# Design notes: a minibinder for a universal stress protein

The chemical problem here is a mixed surface. The target is the universal stress protein from Thioalkalivibrio, and the site combines an exposed strand, whose backbone can pair with a binder strand, with greasy leucine patches, several arginines and a few acidic residues. A binder has to cover the grease, match the charges and keep the strands paired, all at once. Everything below, structures and outcomes alike, was computed; nothing was measured in a laboratory.

Target sequence: MAAYQRILVCLDLDPHCGQTLSRAARLAQACGARLEAIHVVEHHAPMDLDYGLGGLPGIELDLPALLKVARERLDGLMREAGLEETPREVLAGMAHLEIPRLAEERDVDLIVMGAHARRGLERLLGSTTRAVLNHAPCDVLAVRLEKQPQP

Starting minibinder, 85 residues: MSDRRYAVGVLTYNPDSGDFDYEPLTYAMIDRDEALAILAEYRDSVTDESAYLVVEIYDASDDDGPSAFLALKPGQYPIAEDVDD

This is the structural model for those sequences.
Amino acid sequence: MAAYQRILVCLDLDPHCGQTLSRAARLAQACGARLEAIHVVEHHAPMDLDYGLGGLPGIELDLPALLKVARERLDGLMREAGLEETPREVLAGMAHLEIPRLAEERDVDLIVMGAHARRGLERLLGSTTRAVLNHAPCDVLAVRLEKQPQP
Amino acid sequence: MSDRRYAVGVLTYNPDSGDFDYEPLTYAMIDRDEALAILAEYRDSVTDESAYLVVEIYDASDDDGPSAFLALKPGQYPIAEDVDD
């Protein structure tokens, strides 16, 4: 009886996201689960504002360049973790919408994500984690990304 | 110190605040077997889609709160998250 069979790890590509990936990879191995990794490139500019550039989205957003950089960073992270063959994908959109949608489409039974805890109890319930929980079709594991405690 | 400790609670979506309310079910950190027993006991009490059973995971160096939490979707199997050791 394996607890999880399909795990989706969501990476922000910050300096500490390797911890999230490591935790997800160890869990996937222990469960015999399939692991997939994603990163969502968020673009928050309202479409009607368009940065005032007259509707030239390629110039204003340069989304293909952002996706390329994000993919290169994700590939590097996966290689450094020894997970070069693990499926991975870079998406554009709003993370709190894209992550639950993808999890449902792919029958993911665990979402693993990092939490940038800063203060208080809400450290592991940051705004992105709470928004993901609001739509999640499965269990969610939130991993604290702060540095290890120093003695 | 090598042993992880846990706390168990319930997260319930509150549409008035647009956020989740957290209600602890444990008032002290507990070991893995105790956490599993509480989850098995309370799974029948949290049976609809409005709430998550949550396990807070504390490493031995608990400096400022849990190192991770696992939110269990209602209607799922009992936990097996502790297999990451």

In the starting model, the binder's strand 4 lay along the target strand running from V140 to R144. Binder S67, F69 and A71 made backbone-to-backbone H-bonds with target R144, A142 and V140. Binder F69 also covered L124, L125 and L133, while F20 and D19 on strand 2 met R130, D19 through a salt bridge. Y52 on strand 3 reached L133, and K73, in the loop after strand 4, sat over P137 and C138. In each step below, mutations were made on the template, meaning the best design so far.

Step 1. Applied to the template, here the starting design, F20->L was predicted to be binding-neutral. F20 sits on strand 2 and packed against target R130, L133 and N134. L20 kept R130 and L133 but lost N134. Leucine is smaller than phenylalanine yet still greasy, which probably explains why little changed. The template stayed as it was.

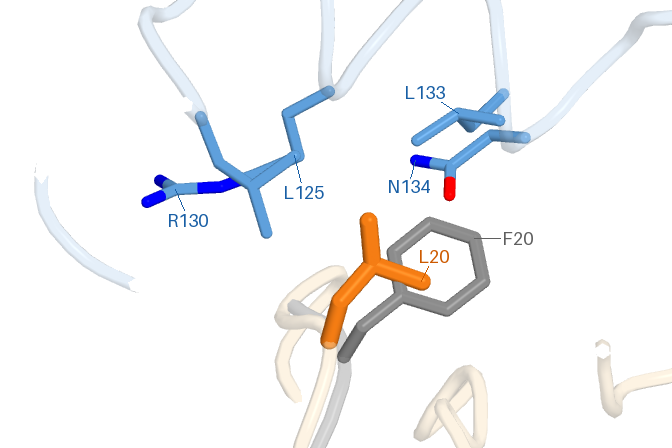
F20->L (old side chain gray, new one orange) beside target residues L125, R130, L133 and N134 (blue). Only one of the repeated predictions is pictured each time, with dashes for its possible hydrogen bonds; a bond that most other predictions lack is treated as absent in the text.

Step 2. D19->Y + L70->E + A71->V + E81->F appeared, in the prediction, to impair binding to the target severely. Y19 still packed on R130 but lost the salt bridge. On strand 4, L70 had packed on target L141; E70 kept that contact and gained an H-bond to Y4, but its negative charge lay close to D139. V71 added packing on L133 and kept its backbone pairing, while F81, on helix 2, found no lasting partner. The binder also shifted, and F69 lost L125. Charge repulsion at D139 may have contributed, but the four mutations cannot be separated. The template was kept.

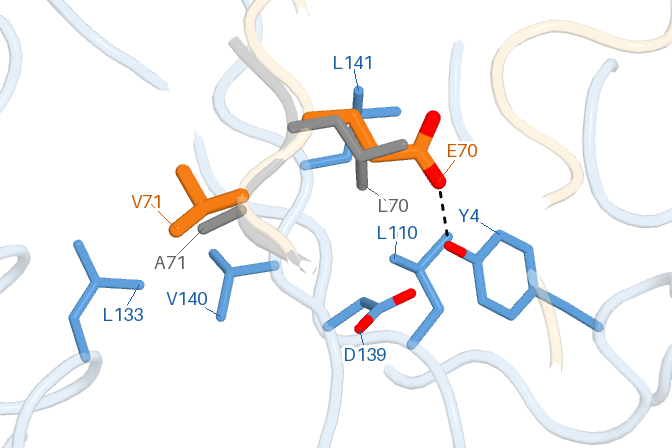
L70->E and A71->V, with target residues Y4, L110, L133, D139, V140 and L141.

Step 3. Grafting P78->D onto the template was predicted to improve its grip on the target. Position 78 is in the loop before helix 2. The proline had no steady contact with the target, and the aspartate only grazed M1. So slight a contact does not explain the gain, and the cause remains open. D78 was carried forward in the new template.

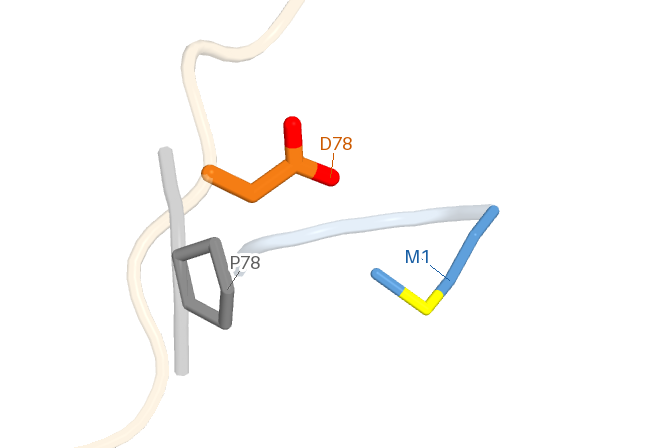
P78->D, with target residue M1.

Step 4. Carrying D19->N + E56->Q + D64->L + K73->I, the binder was probably far weaker than the template, according to the prediction. N19 lost the salt bridge to R130 and kept only a glancing contact. K73 had used its side chain to H-bond to the backbone of A136 while packing on P137 and C138; I73 kept C138 and its own backbone H-bond to D139, but lost the rest. Q56 gained packing on L121, and L64 kept its backbone H-bond to R144. The pose moved, and Y13 lost N134. Losing charged and polar partners at 19 and 73 is a plausible cause, though neither was tested alone. The template did not change.

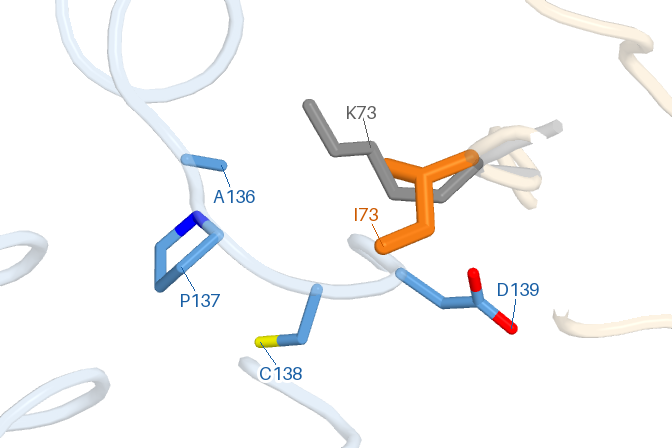
K73->I, with target residues A136, P137, C138 and D139.

Step 5. Applied to the template, S67->W + A71->L + D78->M + D85->E was predicted to be binding-neutral. W67 kept the strand pairing with R144 and spread over R23 and V143. L71 held L133 and added V140. M78 and E85, both in loops, made only fleeting contacts. Elsewhere, F20 gained L125 and D59 formed a salt bridge with R23, but Y13 lost N134, G65 lost its backbone H-bond to R144, and F69 lost L125. The gains and losses may simply have offset each other. None of the four was kept.

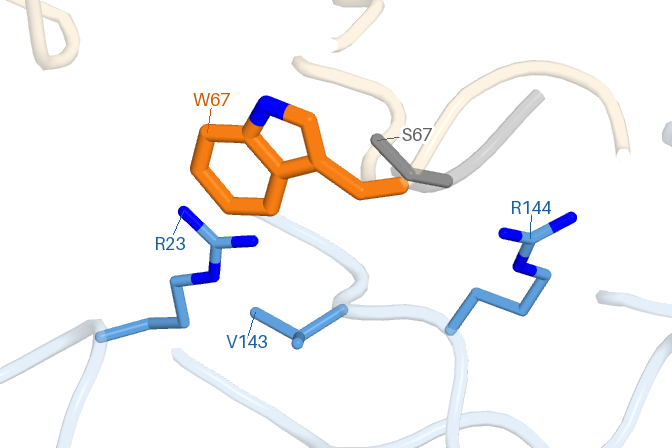
S67->W, with target residues R23, V143 and R144.

Step 6. A68->S appeared, in the prediction, to impair binding to the target. A68 is on strand 4, where the small alanine lightly brushed R23 and the L141 to R144 stretch. S68 added an H-bond to R23, but the binder's pose shifted. A gained H-bond would not by itself suggest a loss, so the contacts leave this result unexplained. A68 stayed in the template.

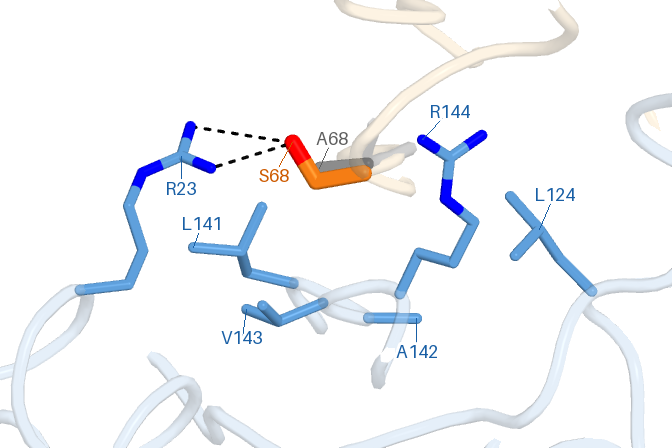
A68->S, with target residues R23, L124, L141, A142, V143 and R144.

Step 7. Grafting Y22->F + L72->R + V83->L + D84->N onto the template was predicted to loosen its grip on the target drastically. Position 22 had no steady contact before or after. On strand 4, R72 merely grazed D139, losing the slight touch on Y4 that L72 had. On helix 2, V83 and D84 gave up their light contacts, including those with R23. The pose shifted: Y13 lost N134 and F20 lost L133, although D59 gained a salt bridge with R23. Removing the negative charge of D84 near R23 may have hurt, but the set does not show which mutation mattered. The template stood.

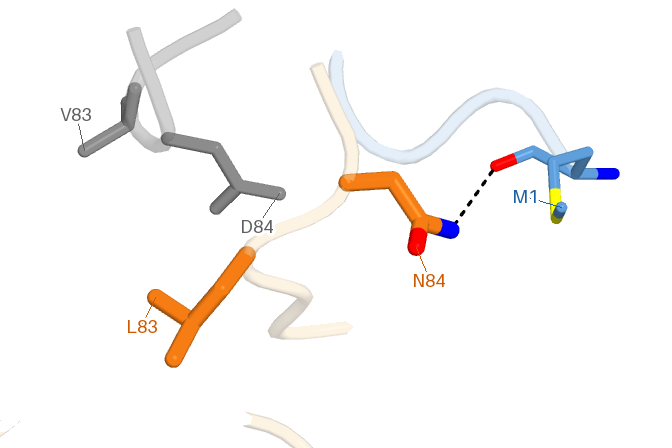
V83->L and D84->N near target residue M1, with the old binder laid onto the new pose.

Step 8. Carrying Y22->W + E56->Q + L70->E + D85->K, the binder was probably weaker than the template, by prediction. W22 and Q56 made no steady contact, like the residues they replaced. E70 again kept L141 and H-bonded to Y4 while sitting close to D139. K85, in the C-terminal loop, grazed A30 where D85 had grazed R23 and R26. A likely reason is charge: an acid was placed near an acid, and a base replaced an acid beside arginines. Their shares cannot be separated, and the template was retained.

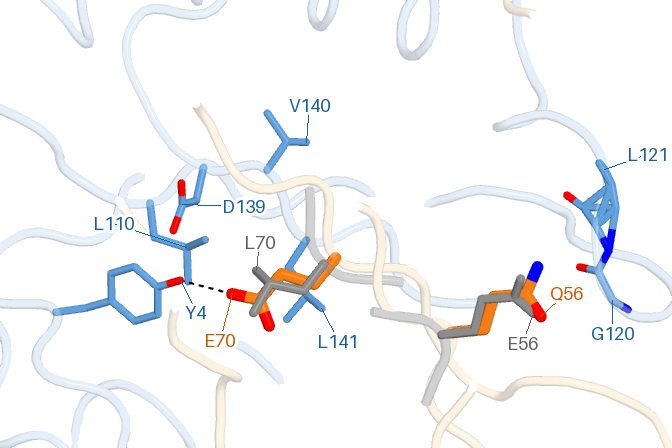
L70->E and E56->Q, with target residues Y4, L110, G120, L121, D139, V140 and L141.

Step 9. Applied to the template, L11->I + Y52->R + S67->I + Y77->K was predicted to favor binding. Y52 had packed on L133 and used its side chain to H-bond to that residue's backbone. R52 kept both contacts and added side-chain H-bonds to the backbone of A136 and C138. I67 kept the pairing with R144 and also packed on it. I11, on strand 1, exchanged packing on L125 for a light touch on L133, and K77 had no steady contact. K73 lost its H-bond to A136, and D62 came near the like-charged E146. Arginine's capacity for several H-bonds probably helped, though it was not isolated. All four mutations entered the template.

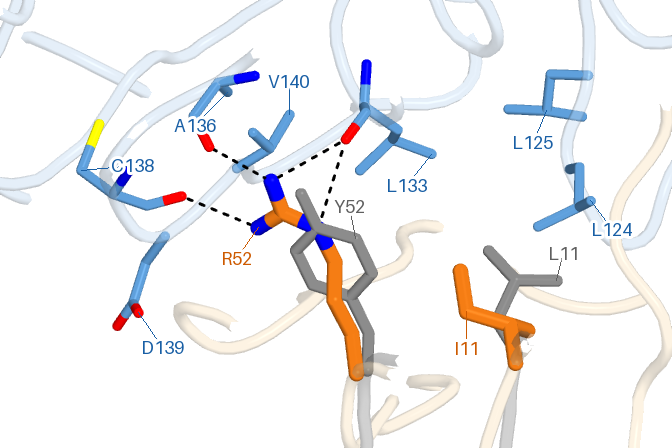
Y52->R and L11->I, with target residues L124, L125, L133, A136, C138, D139 and V140.

Step 10. Y13->W + D64->G + F69->L + L72->M appeared, in the prediction, to have no real effect on binding to the target. W13 packed on N134 just as Y13 had. G64 lost the backbone H-bond to R144. L69 held L125, added L124 and kept its pairing with A142, while M72 packed on D139 where L72 had only brushed it. A71 also gained L133. Similar greasy character at 13, 69 and 72 may explain the small overall change. The template was left alone.

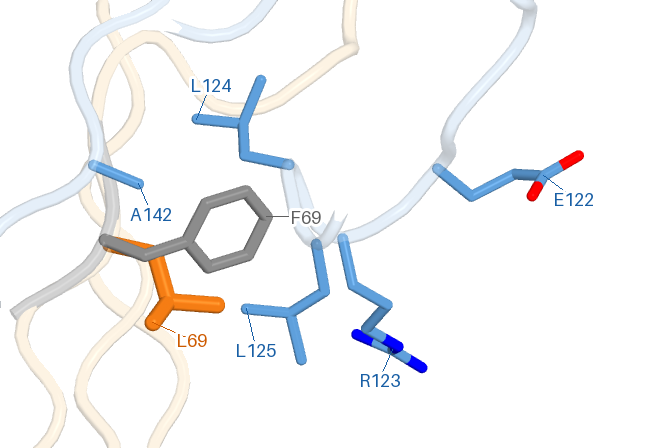
F69->L, with target residues E122, R123, L124, L125 and A142.

Step 11. Grafting L72->M + D82->V onto the template was predicted to improve its grip on the target. D82, on helix 2, had no steady contact; V82 packed on Y4, L27 and L141. M72 packed on D139. Nearby, Q76 paired backbone to backbone with A2, K77 packed on Y4 and D109, and D62 moved away from E146. Replacing a charged side chain with a greasy one suits the leucines at 27 and 141, and this may account for much of the gain, but the pair was not split. Both mutations joined the template.

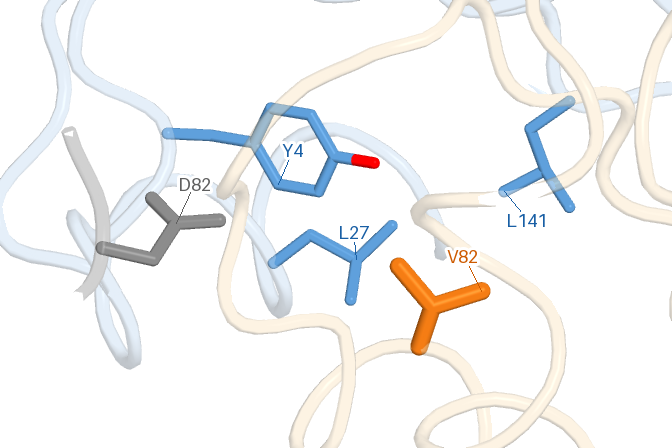
D82->V, with target residues Y4, L27 and L141 and the old binder laid onto the new pose.

Step 12. Carrying A68->Q + L70->F + K73->R + K77->D, the binder was probably far weaker than the template, by prediction. Q68 H-bonded to R23 and packed on it, and F70 spread over Y4, L110, D139 and L141. R73 kept C138 and its backbone H-bond to D139 but lost P137. K77 had formed a salt bridge with D109 and packed on Y4; D77 lost all of this. F69 also lost A142, and Q76 gave up its pairing with A2 for an H-bond to D139. Putting an acid where a lysine had met D109 is one plausible cause among four mutations. The template was unchanged.

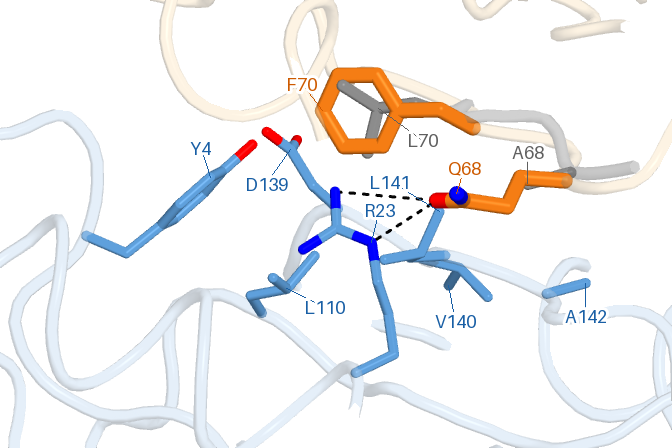
L70->F and A68->Q, with target residues Y4, R23, L110, D139, V140, L141 and A142.

Step 13. Applied to the template, A68->S was predicted to be binding-neutral. As in step 6, S68 gained an H-bond to R23. R4 no longer sat near that like-charged arginine, but I79 on helix 2 lost its packing on Y4. The same mutation had looked harmful on the earlier template, so its effect seems to depend on the surrounding design. Alanine was kept.

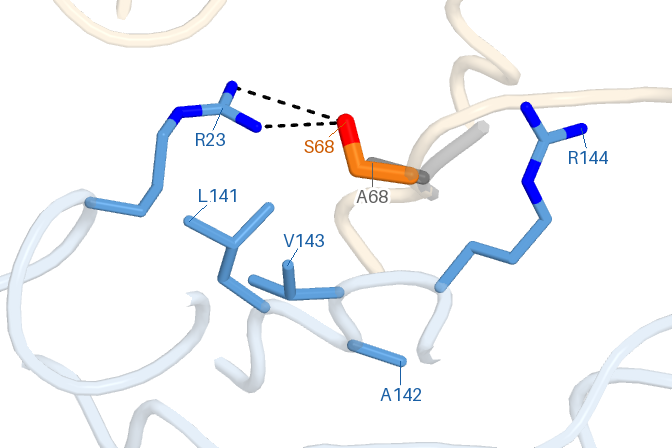
A68->S on the later template, with target residues R23, L141, A142, V143 and R144.

Step 14. F69->L appeared, in the prediction, to have no real effect on binding to the target. L69 kept L124, L125 and the backbone pairing with A142, losing only the side-chain packing on A142. R4 moved away from R23, while D62 came close to E146. Here too a smaller greasy side chain probably did much the same job. Phenylalanine stayed in the template.

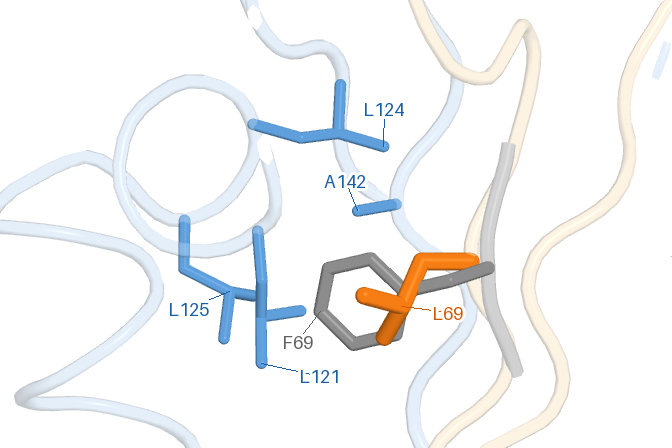
F69->L, with target residues L121, L124, L125 and A142.

Step 15. Grafting V10->L + Y13->W onto the template was predicted to leave its grip on the target essentially unchanged. Position 10, on strand 1, had no steady contact with either residue. W13 packed on N134 as Y13 had, one aromatic ring probably standing in for another. Y22 gained packing on L121, and R4 left R23. Neither mutation was taken up.

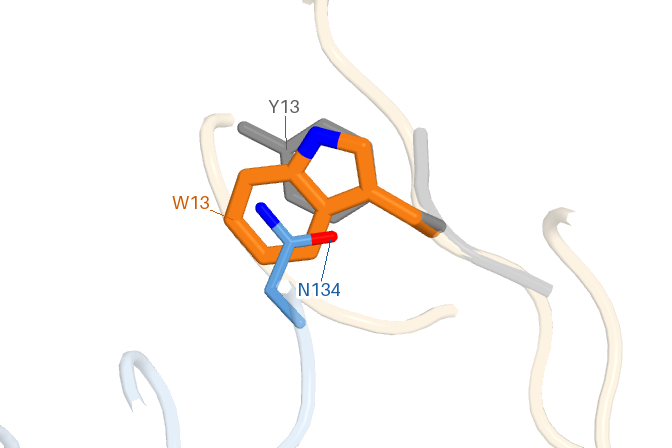
Y13->W, with target residue N134.

Step 16. Carrying A68->S + D85->Q, the binder was probably no different from the template, by prediction. In this template D85 made salt bridges with R23 and R26 and a backbone H-bond to R23. Q85 lost these and packed on R23 and L27 instead, while S68 H-bonded to R23. F69 lost L125, and R4 moved off R23. The new contacts may have made up for the lost charge pairs. The template was kept.

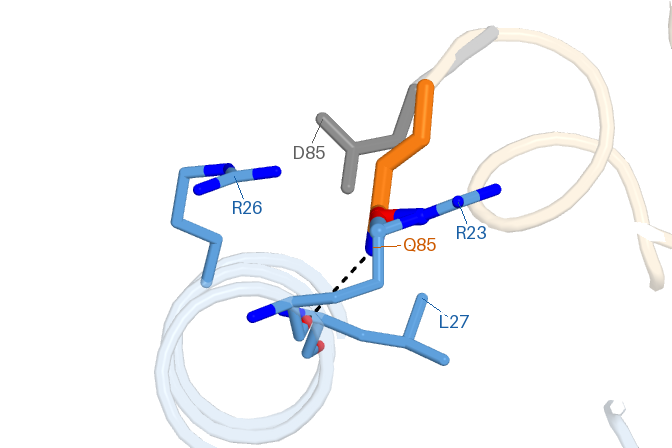
D85->Q, with target residues R23, R26 and L27.

The best design was therefore the template set in step 11, carrying L11->I, Y52->R, S67->I, L72->M, Y77->K, P78->D and D82->V. It was predicted to bind far better than the starting design.

Final binder: MSDRRYAVGVITYNPDSGDFDYEPLTYAMIDRDEALAILAEYRDSVTDESARLVVEIYDASDDDGPIAFLAMKPGQKDIAEVVDD

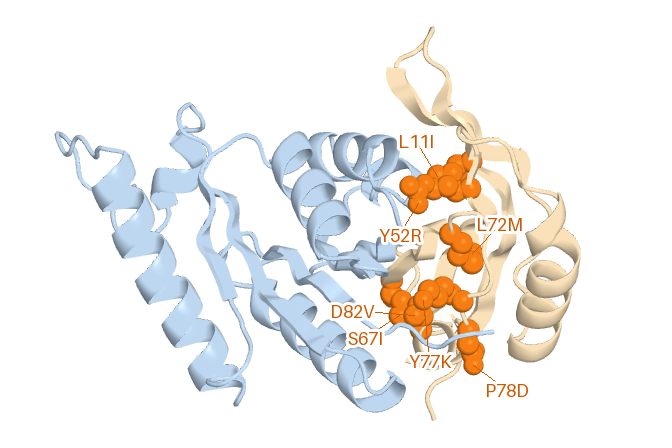
The final complex, with the target in pale blue, the binder in pale orange, and side chains that differ from the start as orange spheres.

What this target wants, as far as the predictions favor anything, is a paired strand with greasy and charged contacts around it. Binder positions 67, 69 and 71 pair with R144, A142 and V140, and that pairing survived every mutation tried there. Position 69 needs a greasy side chain, and phenylalanine and leucine served equally well. Positions 13 and 20 were similarly tolerant: tryptophan could replace tyrosine at 13, and leucine could replace phenylalanine at 20.

The predictions favor arginine at 52, reaching the backbone of L133, A136 and C138, and valine at 82, against Y4, L27 and L141. Both arrived alongside other mutations, so their credit is shared. Aspartate at 78 helped on its own, for reasons the contacts do not show.

Charge should be matched to its surroundings. Keep an acid at 19 for R130 and lysine at 77 for D109; the replacements at both positions that lost those salt bridges appeared only in much weaker sets. Lysine at 73 is also the safer choice, since isoleucine and arginine there both came with large losses. An acid at 85 can pair with R23 and R26, but glutamine was tolerated alongside A68->S, so that charge is not strictly required. Lysine at 85 came only in a weaker set.

Avoid glutamate at 70, close to D139; both sets containing it did worse. Leucine is the safer residue there, as phenylalanine also appeared in a losing set. At 68, keep alanine: serine ranged from harmful to neutral, and an added H-bond to R23 never brought a predicted gain.